# Fitting a nanobody to a ribonuclease P protein

How does a binder cover a surface where oily rings lie beside positive charges? Phenylalanines and prolines invite close nonpolar packing, while lysines and arginines offer both greasy stems and charged tips that need water or a polar partner. This is the problem posed by our site on the ribonuclease P protein component from Katanobacteria.

The target sequence is: MLPRQYRLTDDYDYRRVRRLGKIYQTPFFIISFAPSKDPKSIRFGFIVSKKIDKRAVIRNRVTRLMREMVSLSINNIPLGFDFVFIAKARMLNADLSLIKSAFSSFLTSFR

The starting nanobody sequence is: QVQLVESGGGSVQPGGSLRLSCVVSGYGYTIFYVGWFRQVPGKGLEWVSGIMVSDGITYYADSVKGRFTISQDNAKNTVYLQMNSLKPEDTAMYYCAALARDLETGLWERYWGKGTQVTVSS

Predicted complex (target, then binder):
């Protein structure tokens, strides 16, 4: 679904983006993002806490929804940034169209 | 089109200071982020520092934290890189780059300056 080249995999990069990143709030998730060291790269990480739901099947569904949302929007996102999505409880009742709409609002705020 | 013009490079001794300027001009785009990059001949491009133009949030590579300061003057459409405590390993061609969004299409474009040389030697 989301190719390996677009995945944040390094704990250092997750911590850097979460600590230093610019924050954007949506009803479904928080987006933290910061410049990448590589101006040609774009990478995404996803966090779904057990506080959202104890069941791993449900948390994995939430992660998959966010990955699909990003994959469908990839051409509208600028290179040279790392992104971390942190799910909120409202993701439990969300579908793809709702979260794509919220993400589109974020993408418009890139001005 | 967006154009970037760097200035302020030169030769200094170790421990010295230089202030680089990046003047950003153009129309039809919103400038989102301006970054400084450097390149030593035969080596890859290294990100140095960046600033989010709209809210002024700044970022630094570990190799320059505490020595370099990025800032902006929106009235002059200029981004500055103050470089203090310069070391020989800071010797490089310095480029500024802007990430801009076309106001009509929403498409993203990265623009680069021609560079300014910084040389730190005894």
């Amino acid at each position: 679904m989301l190719p390996r080249q677009y995945r944040l995999t390094d704990d250092y990069d997750y911590r850097r983006v979460r600590r230093l990143g610019k924050i954007y709030q949506t009803p479904f998730f928080i987006i933290s993002f910061a410049p990448s060291k590589d101006p040609k790269s774009i990478r995404f990480g996803f966090i779904v806490s057990k506080k959202i739901d104890k069941r791993a099947v449900i948390r994995n569904r939430v992660t998959r929804l966010m990955r699909e949302m990003v994959s469908l929007s990839i051409n509208n996102i600028p290179l040279g940034f790392d992104f971390v999505f942190i799910a909120k409880a409202r993701m439990l009742n969300a579908d793809l169209s709702l979260i794509k709409s919220a993400f589109s609002s974020f993408l418009t705020s890139f001005r | 089109q967006v154009q970037l013009v760097e200035s302020g490079g030169g030769s200094v001794q170790p421990g010295g200071s230089l202030r680089l300027s990046c003047v950003v001009s153009g129309y039809g785009y919103t400038i989102f982020y301006v970054g400084w990059f450097r390149q030593v001949p035969g080596k890859g491009l290294e990100w140095v520092s960046g600033i989010m133009v709209s809210d002024g949030i700044t970022y630094y590579a570990d190799s320059v934290k505490g020595r370099f300061t990025i800032s902006q003057d929106n009235a002059k459409n200029t981004v500055y890189l103050q470089m203090n405590s310069l070391k020989p390993e800071d010797t490089a061609m310095y480029y500024c780059a802007a990430l801009a969004r076309d106001l009509e299409t929403g498409l993203w474009e990265r623009y680069w300056g021609k560079g300014t040389q910084v040389t730190v030697s005894s």

All structures and binding effects here are computed, not measured. Numbering runs sequentially along each chain, not by an antibody scheme. Each step makes replacements in the binder and is compared with the baseline, the best design up to that point.

## CDR2 and its neighbours

Is predicted binding preserved, improved or reduced following I57→F, Y59→F and R110→S? Improved, and all three are carried forward. In CDR2, F57 adds the target's G21 to the K22 contact that isoleucine made. F59 keeps the target's A34 and P35 and trades L20 for K22. Flat rings plausibly suit an exposed glycine and a lysine stem. In CDR3, S110 gives up arginine's contacts with the target's P39 and L79 backbone, while framework D62 gains a salt bridge to the target's R19. No single replacement can claim the gain.

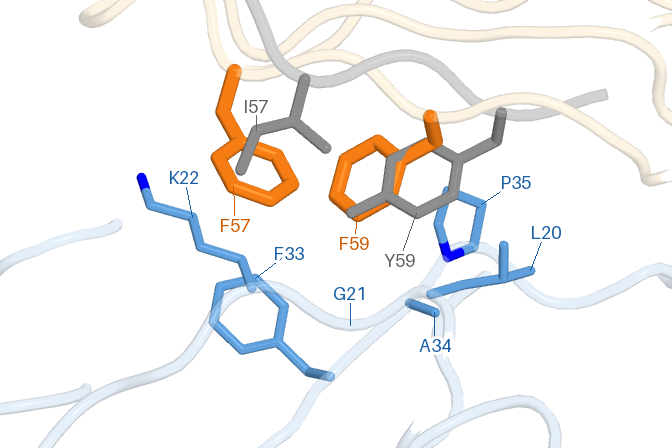
Y59→F and I57→F beside the target's G21, K22, A34 and P35, with old side chains gray, new ones orange and target residues blue. These views use one predicted model apiece and draw its polar contacts as dashes; the discussion ignores those that don't recur across predictions.

What is the modelled effect of Y33→R and F57→H on binding? Strongly unfavourable, so the baseline stays. No reliable complex emerges. Y33, in CDR1, rests on the target's P35 and F81, and arginine may be a poor substitute on these nonpolar rings. Histidine also offers the target's G21 and K22 a smaller, more polar face.

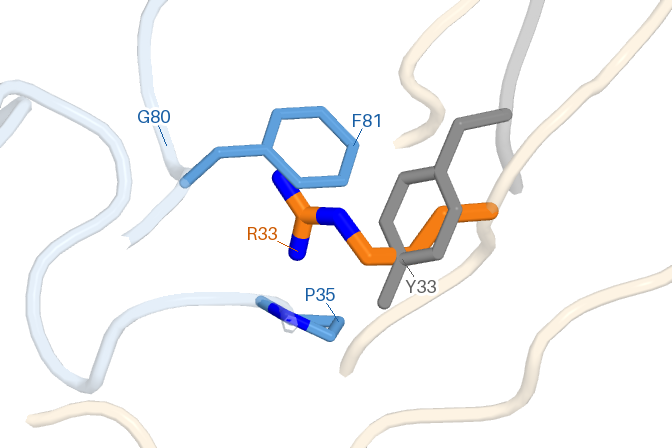
Y33→R near the target's P35, G80 and F81.

Following F59→N and L99→G, how does the binder compare with the baseline? It is predicted to bind far worse, with no dependable placement, and is dropped. Asparagine puts a small amide where a ring covers the target's A34 and P35. Glycine removes the CDR3 side chain touching the target's P78 and F81 and may loosen the loop.

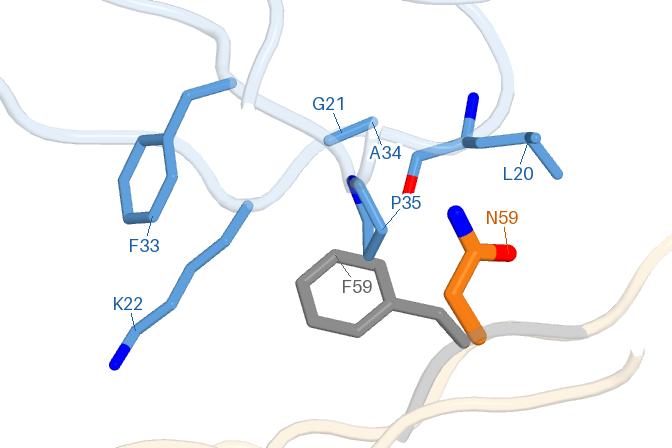
F59→N, laid onto the earlier design's pose, beside the target's K22, A34 and P35.

Do Y33→F and F59→K preserve, improve or reduce predicted binding? They reduce it sharply, leaving the binding geometry uncertain, and neither is kept. Position 33 loses only a hydroxyl, whereas 59 swaps a ring for a positive charge near the target's K22. Lysine is the likelier culprit, but the pairing cannot clear F33 in the binder.

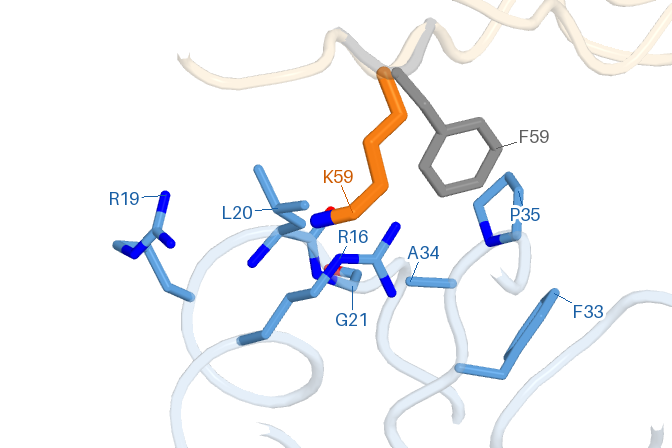
F59→K, laid onto the earlier design's pose, near the target's R16, R19, L20 and P35.

## Around the target's aromatic patch

How would you characterise the effect of M52→W, F59→Y and W108→F? Unfavourable: predicted binding suffers, and the baseline holds. In CDR2, W52 retains methionine's contacts with the target's F33 and F81 and adds K22 and F110. Y59 hydrogen-bonds to the target's F33 backbone but leaves K22. In CDR3, F108 adds the target's N76 to P78 and F110. The salt bridge from the binder's D62 to the target's R19 disappears, perhaps because the bulky tryptophan shifts the fit. New contacts need not make a better interface.

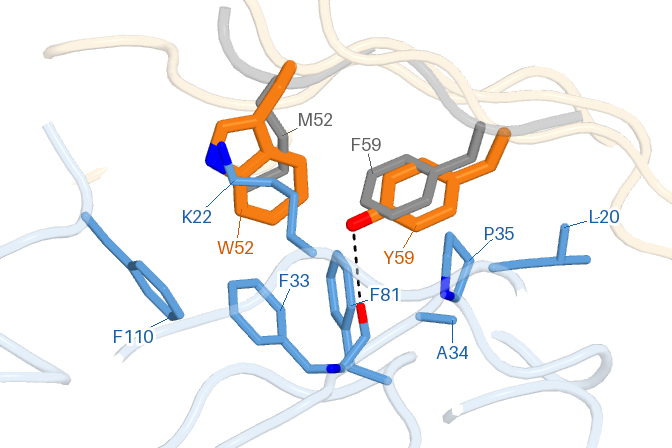
F59→Y and M52→W among the target's K22, F33, P35, F81 and F110.

With F57→A, F59→Y and W108→F, how does the binder compare with the baseline? It is expected to bind far worse and is discarded. The model cannot settle on a complex. The previous step shares the last two replacements and still docks, which casts suspicion on stripping the ring from the target's G21 and K22, although position 52 also differs.

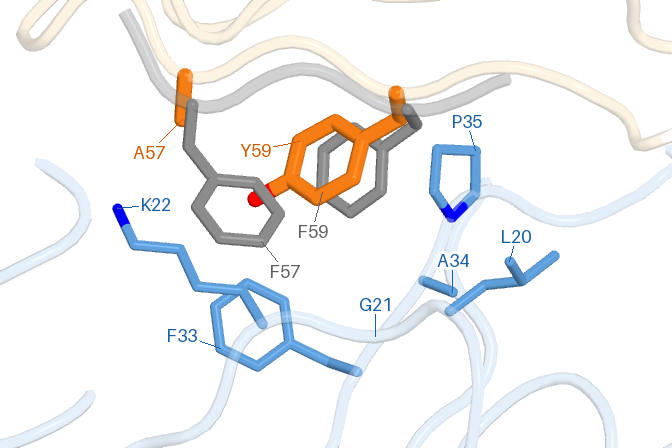
F59→Y and F57→A beside the target's G21, K22, A34 and P35.

Is modelled binding preserved, improved or reduced following Y33→R and L99→Y? Greatly reduced, with no credible arrangement, so neither carries over. Both original side chains touch the target's F81. Arginine brings charge to that nonpolar spot, and tyrosine may crowd the space leucine occupies.

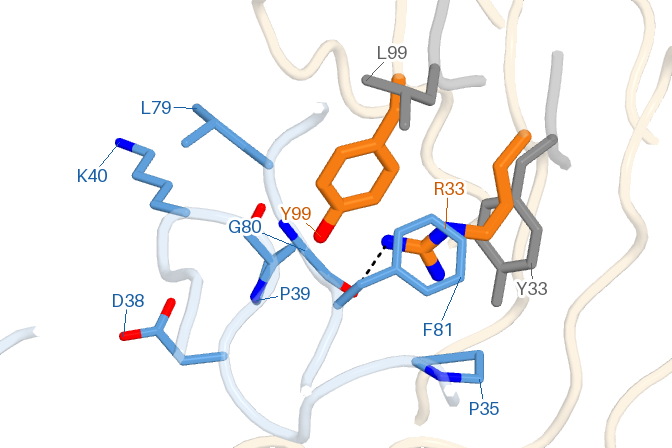
Y33→R and L99→Y near the target's P35, L79 and F81.

What effect do F32→M, F57→Y and F59→I have? A very unfavourable one: predicted binding falls steeply, the docking is unresolved, and the baseline remains. Methionine replaces a CDR1 ring lying against the target's F81 and F110, and branched isoleucine replaces the ring over its P35. Both remain hydrophobic, so shape may matter, though the new hydroxyl at 57 could also contribute.

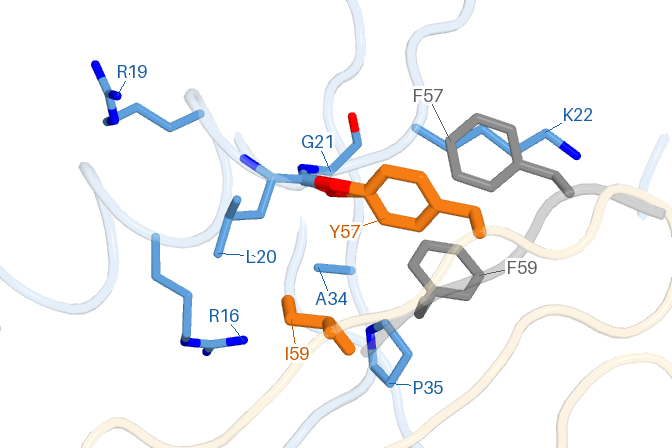
F59→I and F57→Y near the target's G21, K22, A34 and P35.

After D55→E and F57→Y, how does the binder compare with the baseline? Its predicted binding is far worse, and it is set aside. No trustworthy structure shows why such conservative changes cost so much. Both CDR2 residues meet the target's K22, D55 through a salt bridge and F57 through packing, so a longer acid or an added hydroxyl may upset a tight arrangement.

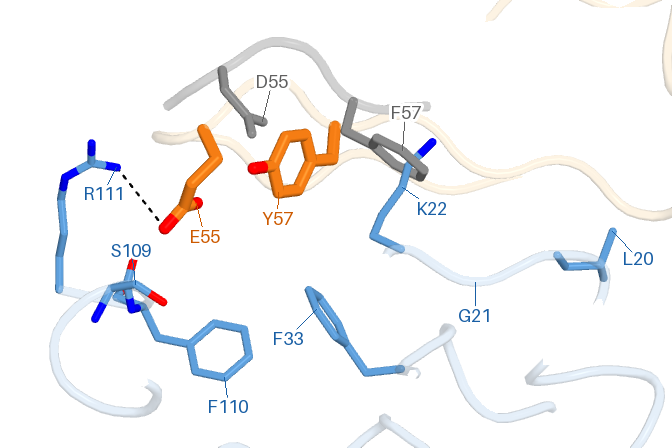
F57→Y and D55→E near the target's G21, K22 and F33.

## CDR3 and the loop around the target's P78

Is predicted binding preserved, improved or reduced following W108→F and E109→K? Improved, and this pair joins the baseline. F108 keeps the target's P78 and F110 and also reaches N76 and I77, suggesting that a smaller ring nestles closer to the loop. Elsewhere, the binder's F32 picks up the target's P78 as L99 lets it go, and the binder's R101 hydrogen-bonds to the target's F110 backbone. Position 109 has no lasting target contact before or after, so the contacts cannot explain any part the charge reversal plays.

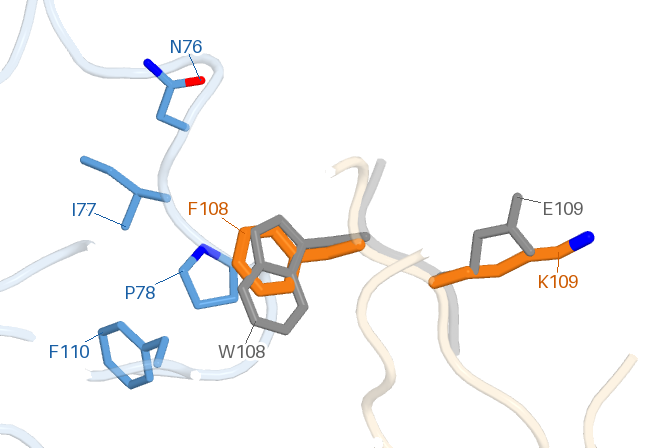
W108→F and E109→K beside the target's N76, I77, P78 and F110.

How would you characterise the effect of F57→P, L99→G and F108→Y? Strongly unfavourable in the prediction, with no convincing complex, so all are dropped. Proline removes the ring from the target's G21 and K22 and constrains the CDR2 backbone. Glycine vacates the target's F81, and tyrosine brings a hydroxyl toward its P78 loop. Any of these could be responsible.

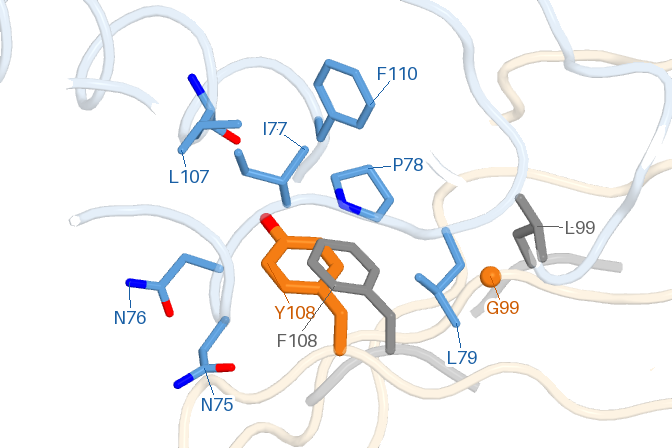
F108→Y and L99→G near the target's N76, I77, P78 and F110.

Following Y33→N and L99→G, how does the binder compare with the baseline? It is predicted to bind far worse and is not retained. Here the complex can still be read. N33 touches the target's F81 but loses P35, and G99 no longer reaches F81. The binder's R101 also loses its bond to the target's F110 backbone. Thinner cover over the nonpolar patch, or a floppier CDR3, could account for the decline.

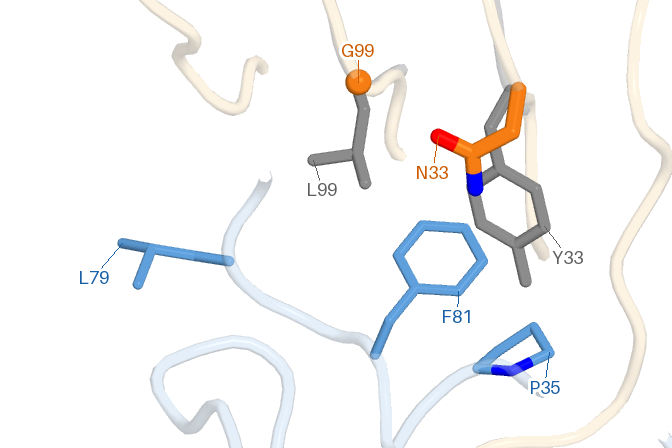
Y33→N and L99→G beside the target's P35, L79 and F81.

Do L99→S and F108→L preserve, improve or reduce modelled binding? They improve it, and both enter the baseline. S99 gives up the target's F81, and L108 keeps N76, I77 and P78 while releasing F110. Meanwhile the binder's M52 gains packing against the target's F33, and R101 gains a hydrogen bond to the target's N76. Smaller side chains may let CDR3 settle differently. Since leucine's contact at 99 appears dispensable, the previous loss more likely reflects N33 or glycine's flexibility.

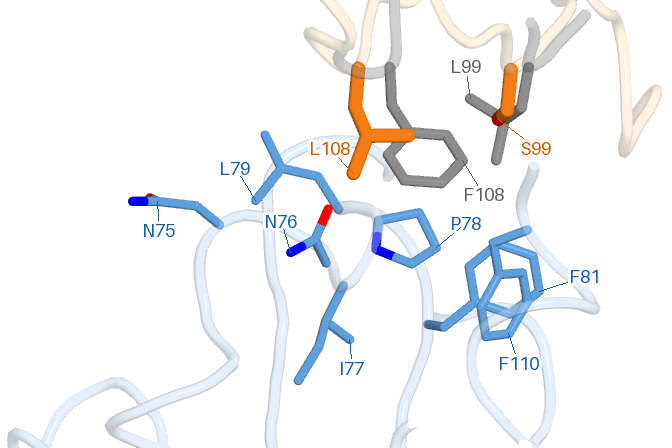
F108→L and L99→S near the target's N76, I77, P78 and F81.

## Contacts across the CDRs

What is the effect of Y33→T, D55→S and F57→W? Very unfavourable: computed binding suffers badly, no firm placement is found, and the baseline stands. Threonine offers the target's P35 and F81 much less surface than tyrosine. Serine cannot form the salt bridge to the target's K22, and tryptophan may be too broad for the spot beside it.

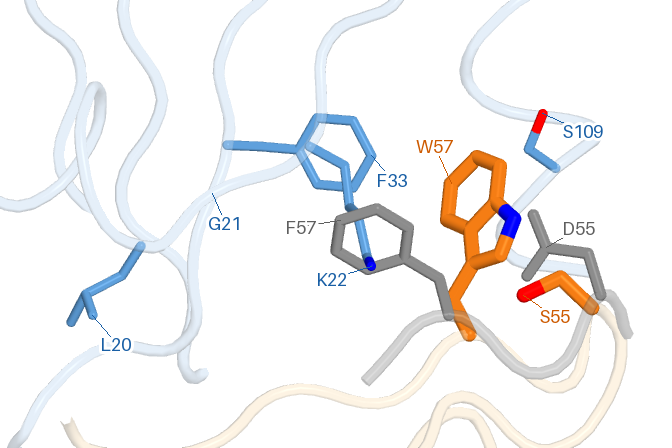
F57→W and D55→S near the target's G21, K22 and F33.

With F57→L and F59→I, how does the binder compare with the baseline? It is expected to bind far worse, with its orientation in doubt, and is rejected. The two rings together cover the target's G21, K22, F33, A34 and P35. Their substitutes are also oily, which suggests that this stretch rewards flat aromatic faces beyond hydrophobicity alone.

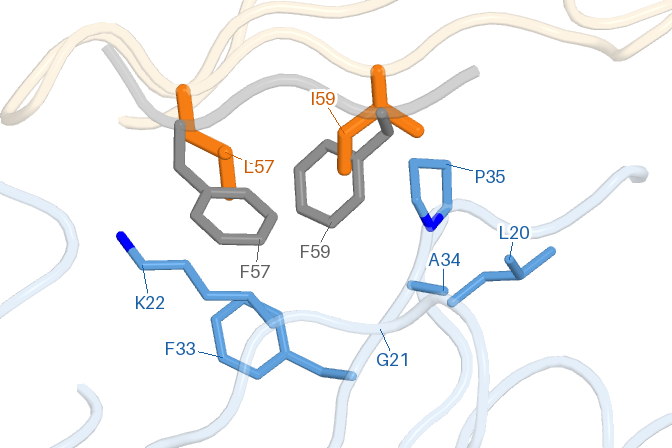
F59→I and F57→L beside the target's G21, K22, F33, A34 and P35.

Is predicted binding preserved, improved or reduced following F59→M and R101→S? Heavily reduced, without a well-defined complex, so the baseline is unchanged. Methionine is flexible where phenylalanine lies rigidly along the target's strand. Serine is probably too short to replace R101, which hydrogen-bonds to the target's N76 and F110 backbone and leans on its R111.

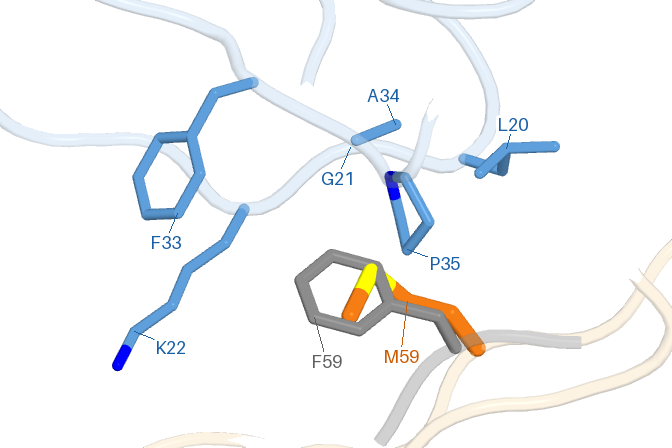
F59→M near the target's G21, K22, F33, A34 and P35.

How would you characterise the effect of F32→L and L108→I? Strongly unfavourable for predicted binding, with no reliable docking, and neither is adopted. F32 lies against the target's P78 and F110, and L108 meets P78 and its neighbours N76 and I77. Losing the ring, or moving a branch nearer the backbone, may spoil this shared fit.

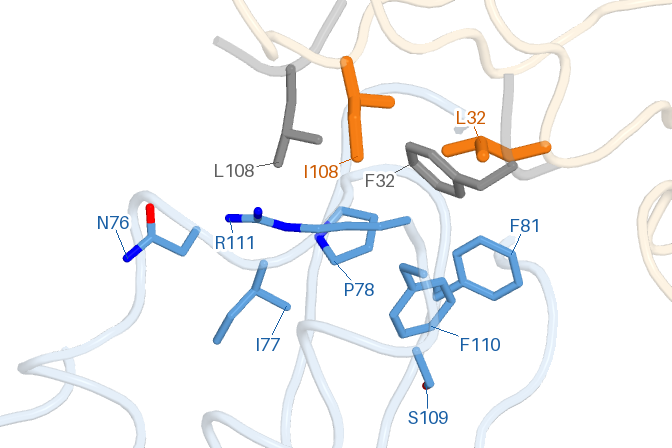
L108→I and F32→L around the target's N76, I77, P78 and F110.

## What the target wants

The best design overall comes from the L99→S and F108→L step. Relative to the start, it carries I57→F, Y59→F, L99→S, W108→L, E109→K and R110→S. It is predicted to bind far better, with a confidently modelled interface.

Its sequence is: QVQLVESGGGSVQPGGSLRLSCVVSGYGYTIFYVGWFRQVPGKGLEWVSGIMVSDGFTFYADSVKGRFTISQDNAKNTVYLQMNSLKPEDTAMYYCAASARDLETGLLKSYWGKGTQVTVSS

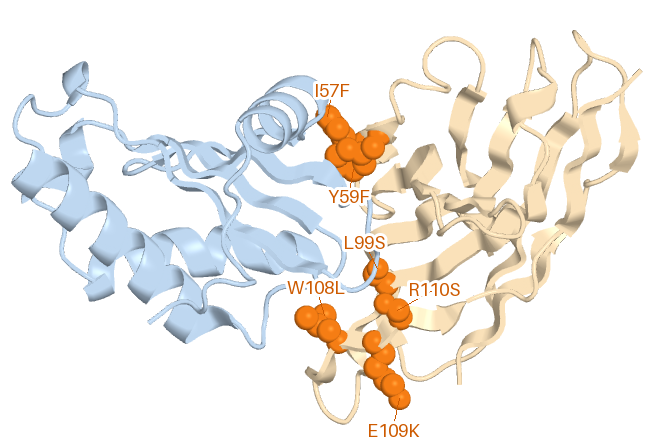
The whole final complex, with the target pale blue, the binder pale orange and side chains that differ from the start as orange spheres.

The predictions favour aromatic cover from CDR1 and CDR2: F57 and F59 along the target's G21, K22 and F33 to P35, Y33 on its P35 and F81, and F32 on its P78 and F110. The binder's flexible M52 fits against the target's F33 and F110. The binder's acids D55 and D62 pair with the target's K22 and R19, while framework F37, W47 and W112 cover its stretch from P35 to P39.

In CDR3, the predictions favour a moderately sized hydrophobe such as leucine at 108 against the target's P78 loop, and a long hydrogen-bond donor, arginine, at 101. Serines at binder positions 99 and 110 need no direct contact.

Because replacements always come in groups, each preference remains an inference. The models argue against charged, small polar or aliphatic substitutes for the rings, against glycine at 99, and against extra bulk at 52. Even near matches, such as tyrosine at 57 or glutamate at 55, appear only in designs predicted to bind far worse.